Reshaping an antibody Fv against a VapC family toxin

The target is a VapC family toxin of a type II toxin-antitoxin system from Puniceicoccales, possibly a single domain of the protein. The binder is an antibody Fv with a heavy chain (HC) and a light chain (LC), each numbered sequentially as shown.

Target sequence: MGGLRYLLDTSVYSQRLRRKPHPGVVQRWSEAGDASFAISIICEAEVLYGLEKKGTDRLWAEYRGFLQNKLVVLPLDRKVIEIYAKTKAEMQSNGHTVGEFDLLIAVTALANQLTLATLNVRDFSKVPDLQVEDWS

Starting design: VH: EVQLVESGGGLVQPGGSLRLSCATSGYTSSNYYTHWVRQAPGKGLEWVASIRGDGSSINYNQRFKGRFTISLDKSKRTAYLQMNSLRAEDTAVYYCASGKHLVLHYWGQGTLVTVSS VL: DIQMTQSPSSLSASVGDRVTITCRASQSVSFMGYNLLHWYQQKPGKAPKVLISYADDLESGVPSRFSGSGSGTDFTLTISSLQPEDFATYYCQHSLNFVYTFGQGTKVEIK

Here is the predicted structure of the unmutated complex.
């Protein structure tokens, strides 16, 4: 785990597959480097679903070349699911909701003391104690 | 409109120290970087250091590592360049610049630092 | 470290001339589909101003007579028809690996 600083949400992670990634992602990726990043198993599931749905031979080759097995993938282990339950209950008692996959990604960052890197900071603003960094 | 104003330049003896300030007005967000760029008389531009608006990233030109320190006071929207062990070759106009996405879009007017006995 | 070399160091040209300035990096400055190479103009007594980002993207408000091209290690700034207000020093600058290195500059003088 040494050297990990960021958990990438799907919007950031998937930028590697684009011919012209978002320049904010380019900036932060070049600065921090692959060794600083992890993703949730949920984030990888979302990218794989996108590839199964509309992946061309080129997109699969880019995934295999740039993403597959390049970053640490963090599981939905016991500490993550305990934080998920606590966080979801707290958010619902305060009248806040977030999509289930986004919540699982967010609590993976919390459980692993990582900063969540995202293009969509507002999507995560209601998650208690989450450190969020704007890569836009 | 983003505006940058440098201050703190002046005359200092070799071996001395000086702190430059870069005050930002107008809207910027936590993902903007503040840079220091210097230009010795009759010479080209030389990048010195940068700091991200949330303080999460600090980068230095290795030429100045150990002598110059960039820092940020978020509440005052002001970046600083602390320069120690100054030498005659540090004489330059020091600009602050700001931008994101690896591009320096906004520049101040510069502040002159003269290192002379 | 990536070194940036501009050519020529200076030039004189007449109003209306096509002017070409080159910038060579000691190694590729490409990353994630971008050429991390930018062009700045500096007029005497003034702060620099960005003209072109990412090798070929003309910045807002910059006249269309300015253009950039190139990739990898070799880059060109072109002024298609030199105007009197284009008297300035031009710098290329890479931003790869979070280092912001400028070329030595090219001074453009009008005959």
């Amino acid at each position: 785990m040494g050297g990990l600083r960021y958990l990438l949400d799907t919007s950031v992670y998937s930028q590697r597959l684009r011919r012209k990634p978002h320049p904010g992602v380019v900036q932060r990726w070049s600065e921090a480097g692959d060794a600083s990043f992890a993703i949730s198993i949920i984030c990888e599931a979302e990218v794989l679903y996108g590839l199964e749905k509309k992946g061309t031979d080129r997109l699969w080759a880019e995934y295999r070349g740039f993403l597959q097995n390049k970053l640490v993938v963090l599981p939905l282990d016991r500490k993550v699911i305990e934080i998920y339950a606590k966080t979801k209950a707290e958010m619902q008692s305060n009248g806040h909701t977030v999509g289930e996959f986004d919540l699982l990604i967010a609590v993976t960052a919390l459980a692993n003391q990582l900063t969540l890197a995202t293009l969509n900071v507002r999507d995560f603003s209601k998650v208690p104690d989450l450190q969020v960094e704007d890569w836009s | 409109e983003v505006q940058l104003v440098e201050s703190g330049g002046g005359l200092v003896q070799p071996g001395g120290s000086l702190r430059l300030s870069c005050a930002t007005s107008g809207y910027t967000s936590s993902n903007y970087y503040t840079h220091w760029v210097r230009q010795a008389p009759g010479k080209g531009l030389e990048w010195v250091a940068s700091i991200r608006g949330d303080g999460s990233s600090i980068n230095y030109n290795q030429r100045f590592k150990g002598r110059f320190t960039i820092s940020l006071d978020k509440s005052k929207r002001t970046a600083y360049l602390q320069m120690n062990s100054l030498r005659a070759e540090d004489t330059a106009v020091y600009y602050c610049a700001s931008g994101k996405h690896l591009v320096l879009h906004y520049w101040g007017q510069g502040t002159l630092v003269t290192v002379s006995s | 470290d990536i070194q940036m070399t501009q050519s020529p160091s200076s030039l004189s040209a007449s109003v209306g001339d096509r002017v070409t300035i080159t910038c060579r990096a000691s190694q590729s400055v490409s990353f994630m589909g971008y050429n991390l190479l930018h062009w700045y103009q500096q007029k005497p007594g003034k702060a620099p101003k960005v003209l072109i980002s990412y090798a070929d993207d003309l910045e807002s408000g910059v006249p269309s007579r300015f253009s950039g091209s190139g990739s990898g290690t070799d880059f060109t700034l072109t002024i298609s028809s030199l105007q009197p207000e284009d008297f300035a020093t031009y710098y290329c600058q890479h931003s790869l690996n979070f280092v912001y290195t400028f070329g030595q500059g090219t001074k453009v003088e009008i005959k």

The site runs from target Q15 to E31, across helical segments and the R19–H22 loop, and also takes in target S136. Nothing here is measured: all structures and binding effects are computational predictions. Each round modifies the best design so far, called the parent.

1. The first round combines HC Y33→S, LC M32→D and LC F98→R. HC Y33 contacts target Q27, R28 and E31, LC M32 lies against target R16, P21, V26 and W29, and LC F98 rests on target Q27 and E31. With these replacements, the binder is expected to bind far less avidly, so the parent stays. LC D32 keeps only target R16, through a salt bridge, LC R98 hydrogen-bonds to the target E31 backbone, and HC S33 has no lasting contact. The new polar bonds probably cannot repay the lost packing.

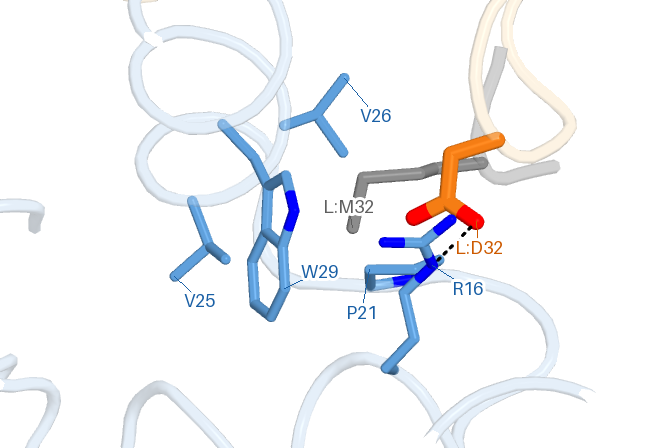
LC M32→D beside target R16, P21, V26 and W29, with the old side chain gray, the new one orange and target residues blue. Each close-up shows one of several predicted models, with close polar atoms joined by dashes; the discussion ignores those that don't recur across predictions.

2. HC S57→V replaces a hydrogen-bond partner of target E31, and LC F31→R replaces a ring lying on target V26, W29 and S30. The prediction: a much worse binder, which is dropped. The variant has no reliable modelled placement on the target. A charge may suit this largely nonpolar patch poorly, but either replacement could be responsible.

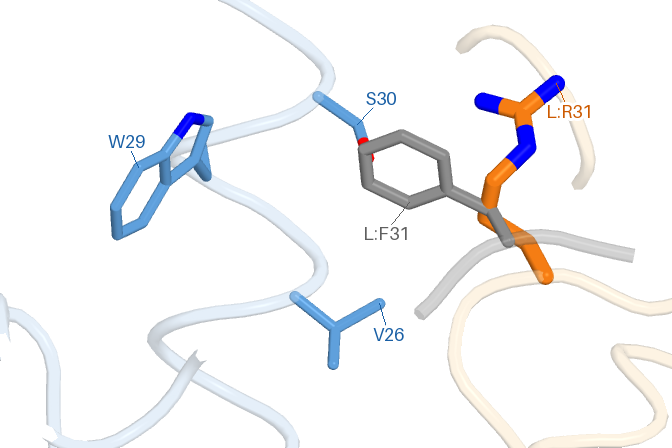
LC F31→R with target V26, W29 and S30.

3. HC H101→Y changes a CDR-H3 residue that lies against target P23, G24 and S136, with hydrogen bonds from its backbone to target Q27 and to the backbone of target S136. Following this replacement, the complex shows improved predicted binding, and the variant becomes the parent. The tyrosine loses the bond to target S136 but keeps the other contacts and reaches target H22. Its larger ring probably covers this surface more fully.

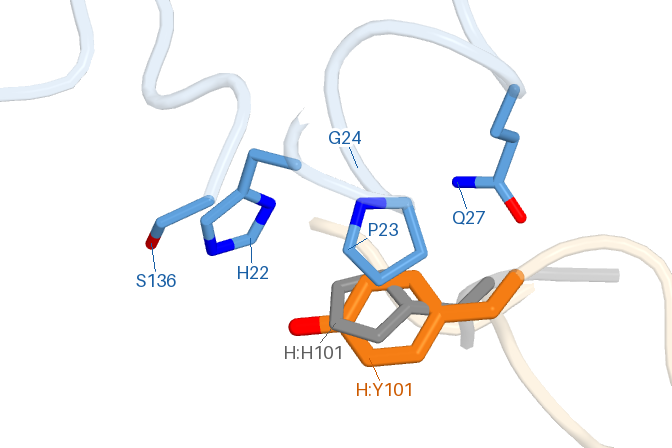
HC H101→Y with target H22, P23, G24, Q27 and S136.

4. HC Y33→L alters the CDR-H1 tyrosine that touches target Q27 and E31 and hydrogen-bonds to target R28 and E31. With leucine in place, the binder is expected to fall far short of the parent, which is retained. Leucine only grazes target Q27, and the salt bridge of HC R52 shifts from target E133 to E31. The position seems to need tyrosine's reach and hydroxyl, beyond mere hydrophobicity.

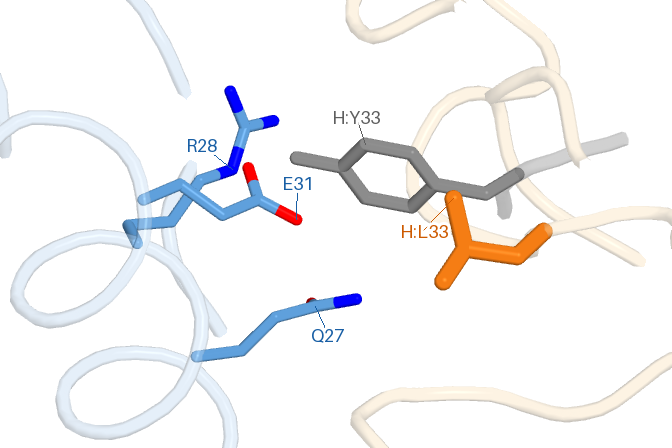
HC Y33→L with target Q27, R28 and E31.

5. LC F98→M affects a CDR-L3 residue that rests on target E31 and bonds through its backbone to target S30. The predicted advantage goes to the parent, which stays. Methionine lies against target Q27 and E31, but the backbone bond disappears, and HC Y33 loses its hold on target E31. In this setting, the phenyl ring may help position its neighbors.

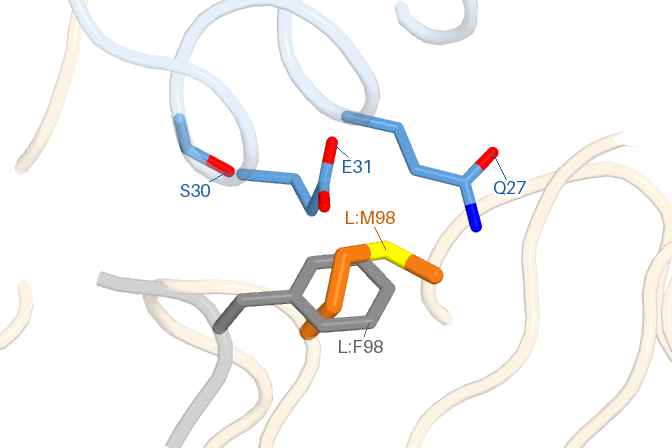
LC F98→M with target Q27, S30 and E31.

6. LC Y34→A shortens a CDR-L1 side chain that covers target K20, P21 and V26 and hydrogen-bonds to the target P21 backbone. Predicted affinity goes down sharply, and the variant is set aside. No dependable bound arrangement emerges. Removing the ring plausibly leaves a gap that the surrounding residues cannot make up for.

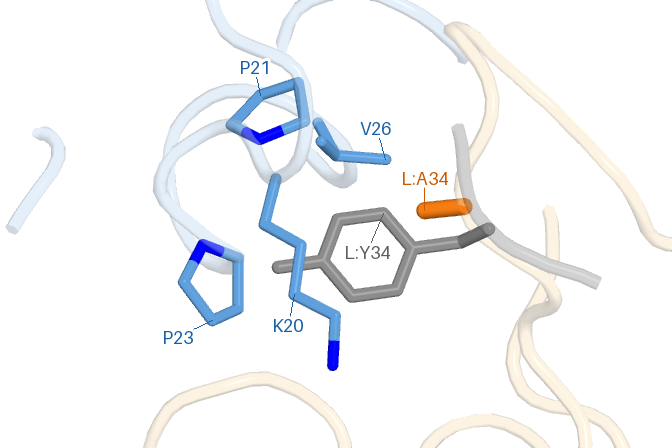
LC Y34→A with target K20, P21, P23 and V26.

7. This round pairs LC M32→I with LC Y34→A. The methionine touches target R16, P21, V26 and W29, and the tyrosine target K20, P21 and V26. With both replacements, the binder is predicted to bind more avidly, and it takes over as parent. LC I32 sits on target R16, V26 and W29, LC A34 meets target P21 and V26, and HC R52 forms a salt bridge with target E31. Comparison with round 6 shows that alanine's effect depends on its neighbor. Perhaps the stiffer, branched isoleucine lets the trimmed loop settle closer, though isoleucine is never tried alone.

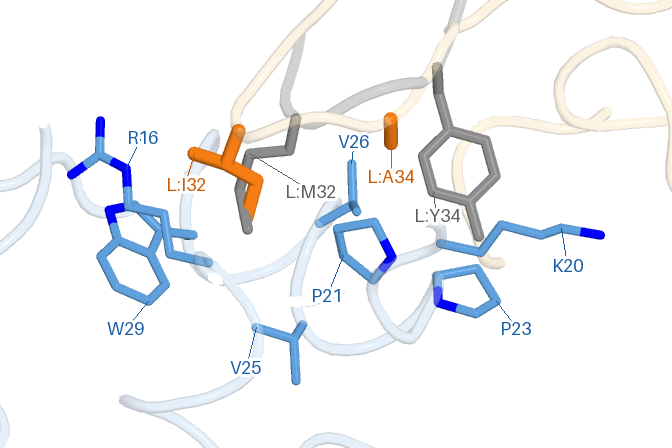
LC M32→I and LC Y34→A with target R16, K20, P21, V26 and W29.

8. Next come LC A34→R, LC D57→S and LC F98→Q. The alanine touches target P21 and V26, the aspartate forms a salt bridge with target K20, and the phenylalanine lies on target S30 and E31. The modelled result: a far worse binder, leaving the parent unchanged. LC R34 and LC Q98 make new hydrogen bonds, but the salt bridges to target K20 and, from HC R52, to target E31 are lost. Adding a positive charge and removing a negative one near target K20 is probably unfavorable, although the individual effects cannot be separated.

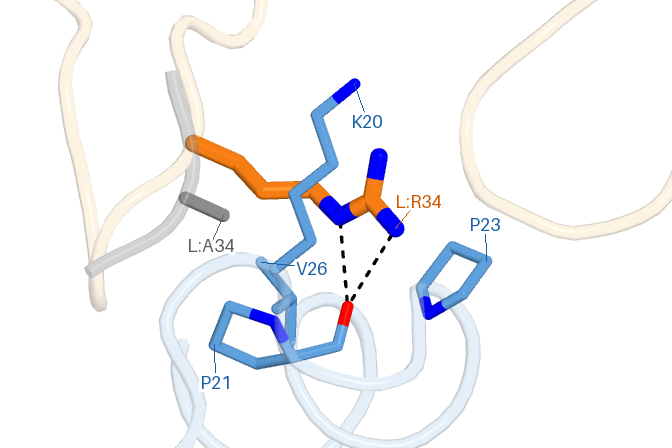
LC A34→R with target K20, P21, P23 and V26.

9. HC L102→T, LC A34→I and LC F98→Y are made together. The old residues lie, respectively, on target Q27, on target P21 and V26, and on target S30 and E31. Following these replacements, predicted binding is severely impaired, and the parent remains. The complex cannot be modelled with confidence, so there are no contacts to explain the drop.

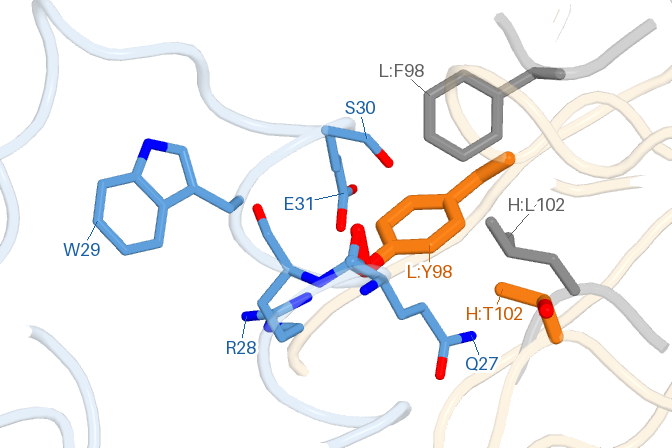
LC F98→Y and HC L102→T with target Q27, R28, W29, S30 and E31.

10. This round makes HC S57→H, LC F31→L and LC F98→M. The serine now has no persistent target contact, LC F31 rests on target W29 and S30, and LC F98 on target S30 and E31. With the set in place, the binder is predicted to outperform the parent and replaces it. HC H57 reaches target E31, both LC replacements keep their predecessors' partners, and LC I32 adds target P21. A snugger overall fit is plausible, but no single replacement can be credited. Given round 5, the effect of LC M98 may depend on its surroundings.

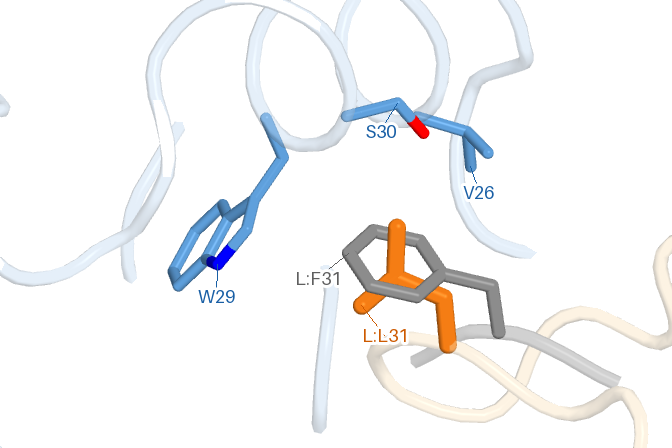
LC F31→L with target V26, W29 and S30.

11. HC Y101→R accompanies LC L31→V. The tyrosine covers target P23, G24 and S136, and the leucine target W29 and S30. In computed binding, the parent has the advantage and is kept. HC R101 retains the backbone bond to target Q27 but loses target S136, while LC V31 loses target S30. Reduced coverage at either position could account for the decline.

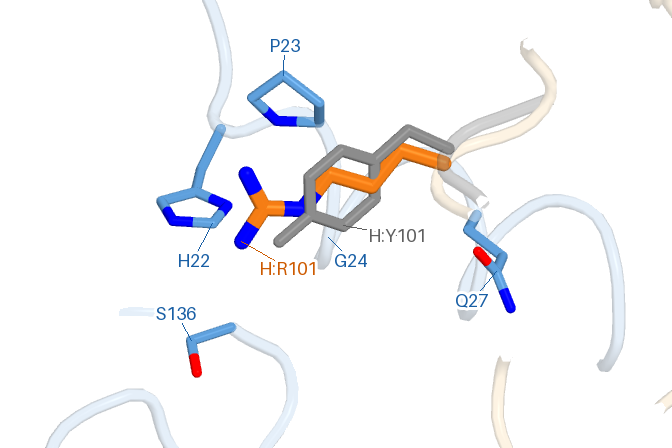
HC Y101→R with target H22, P23, G24, Q27 and S136.

12. HC Y33→N and LC L31→E replace the tyrosine bonded to target E31 and the leucine on target W29 and S30. Predicted affinity falls steeply, so neither is carried forward. HC N33 bonds to target Q27 instead of E31, and LC E31 touches target V26 and bonds to target S30 but leaves W29. As in round 1, new polar contacts appear to be poor substitutes for the lost packing.

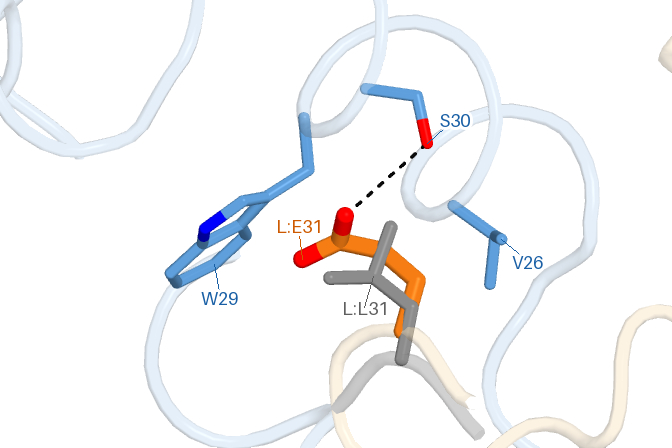
LC L31→E with target V26, W29 and S30.

13. HC H57→I changes a residue resting on target E31, and HC H105→Q one with no regular target contact. With these replacements, the binder is expected to bind about as before, and the parent is retained. Isoleucine also rests on target E31, and glutamine makes no stable contact. HC position 57 may need bulk more than histidine's particular chemistry.

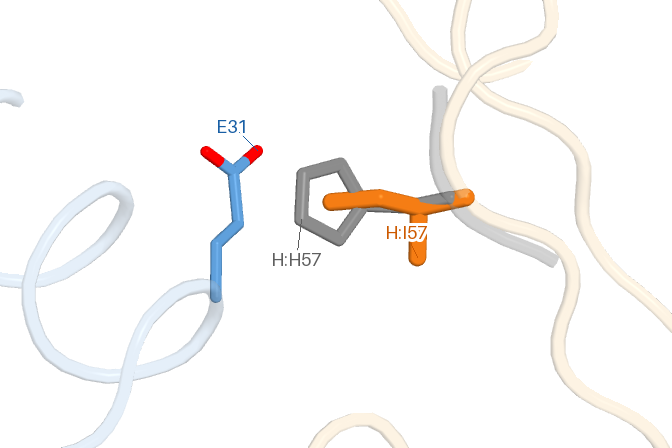
HC H57→I with target E31.

14. HC K100→T, HC Y101→T and LC I32→M are combined. The lysine only brushes target Q27, the tyrosine covers target P23, G24 and S136, and the isoleucine lies on target R16, P21, V26 and W29. The prediction: a much worse binder, which is not kept. HC T101 loses target G24 and S136. LC M32 gains target Q15 and V25 but leaves V26, while LC A34 loses target V26 and LC L31 loses target W29. Both the smaller HC side chain and a disturbed CDR-L1 probably contribute.

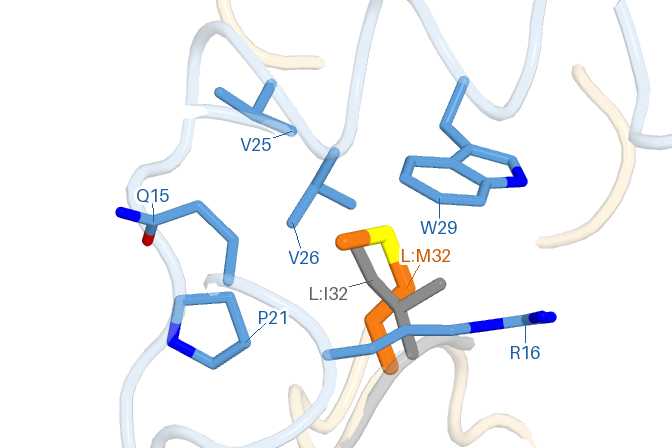
LC I32→M with target Q15, R16, P21, V25, V26 and W29.

The best design overall comes from round 10 and carries HC S57→H and H101→Y with LC F31→L, M32→I, Y34→A and F98→M. It is predicted to bind far better than the start, with a confidently modelled interface.

Final design: VH: EVQLVESGGGLVQPGGSLRLSCATSGYTSSNYYTHWVRQAPGKGLEWVASIRGDGSHINYNQRFKGRFTISLDKSKRTAYLQMNSLRAEDTAVYYCASGKYLVLHYWGQGTLVTVSS VL: DIQMTQSPSSLSASVGDRVTITCRASQSVSLIGANLLHWYQQKPGKAPKVLISYADDLESGVPSRFSGSGSGTDFTLTISSLQPEDFATYYCQHSLNMVYTFGQGTKVEIK

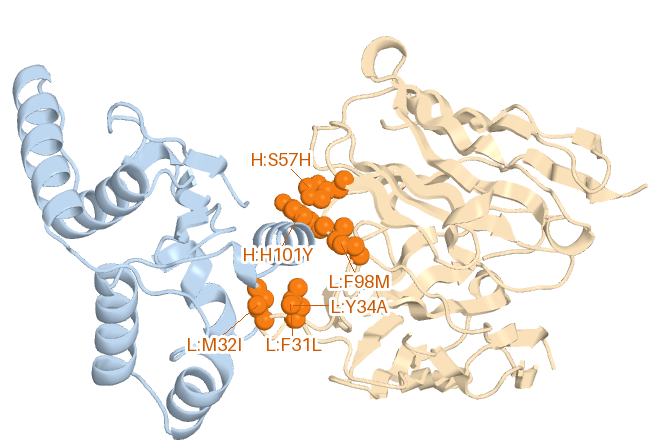
The whole final complex, with the target pale blue, the binder pale orange and side chains that differ from the start as orange spheres.

For this target, the predictions favor nonpolar CDR-L1 side chains over target P21, V26 and W29: LC L31, I32 and A34, with the alanine tolerated only alongside the isoleucine. They favor tyrosine at HC 101, spanning target P23, G24 and S136, with HC L102 beside it on target Q27. Target E31 is best served by HC Y33, supported by a salt bridge from HC R52 and by fairly large side chains at HC 57 and LC 98. Acidic LC D56 and D57 complement target K20. The predictions discourage replacing HC Y33, shrinking HC Y101 and placing charges at LC 31, 32 or 34, although much of that evidence comes from combined replacements.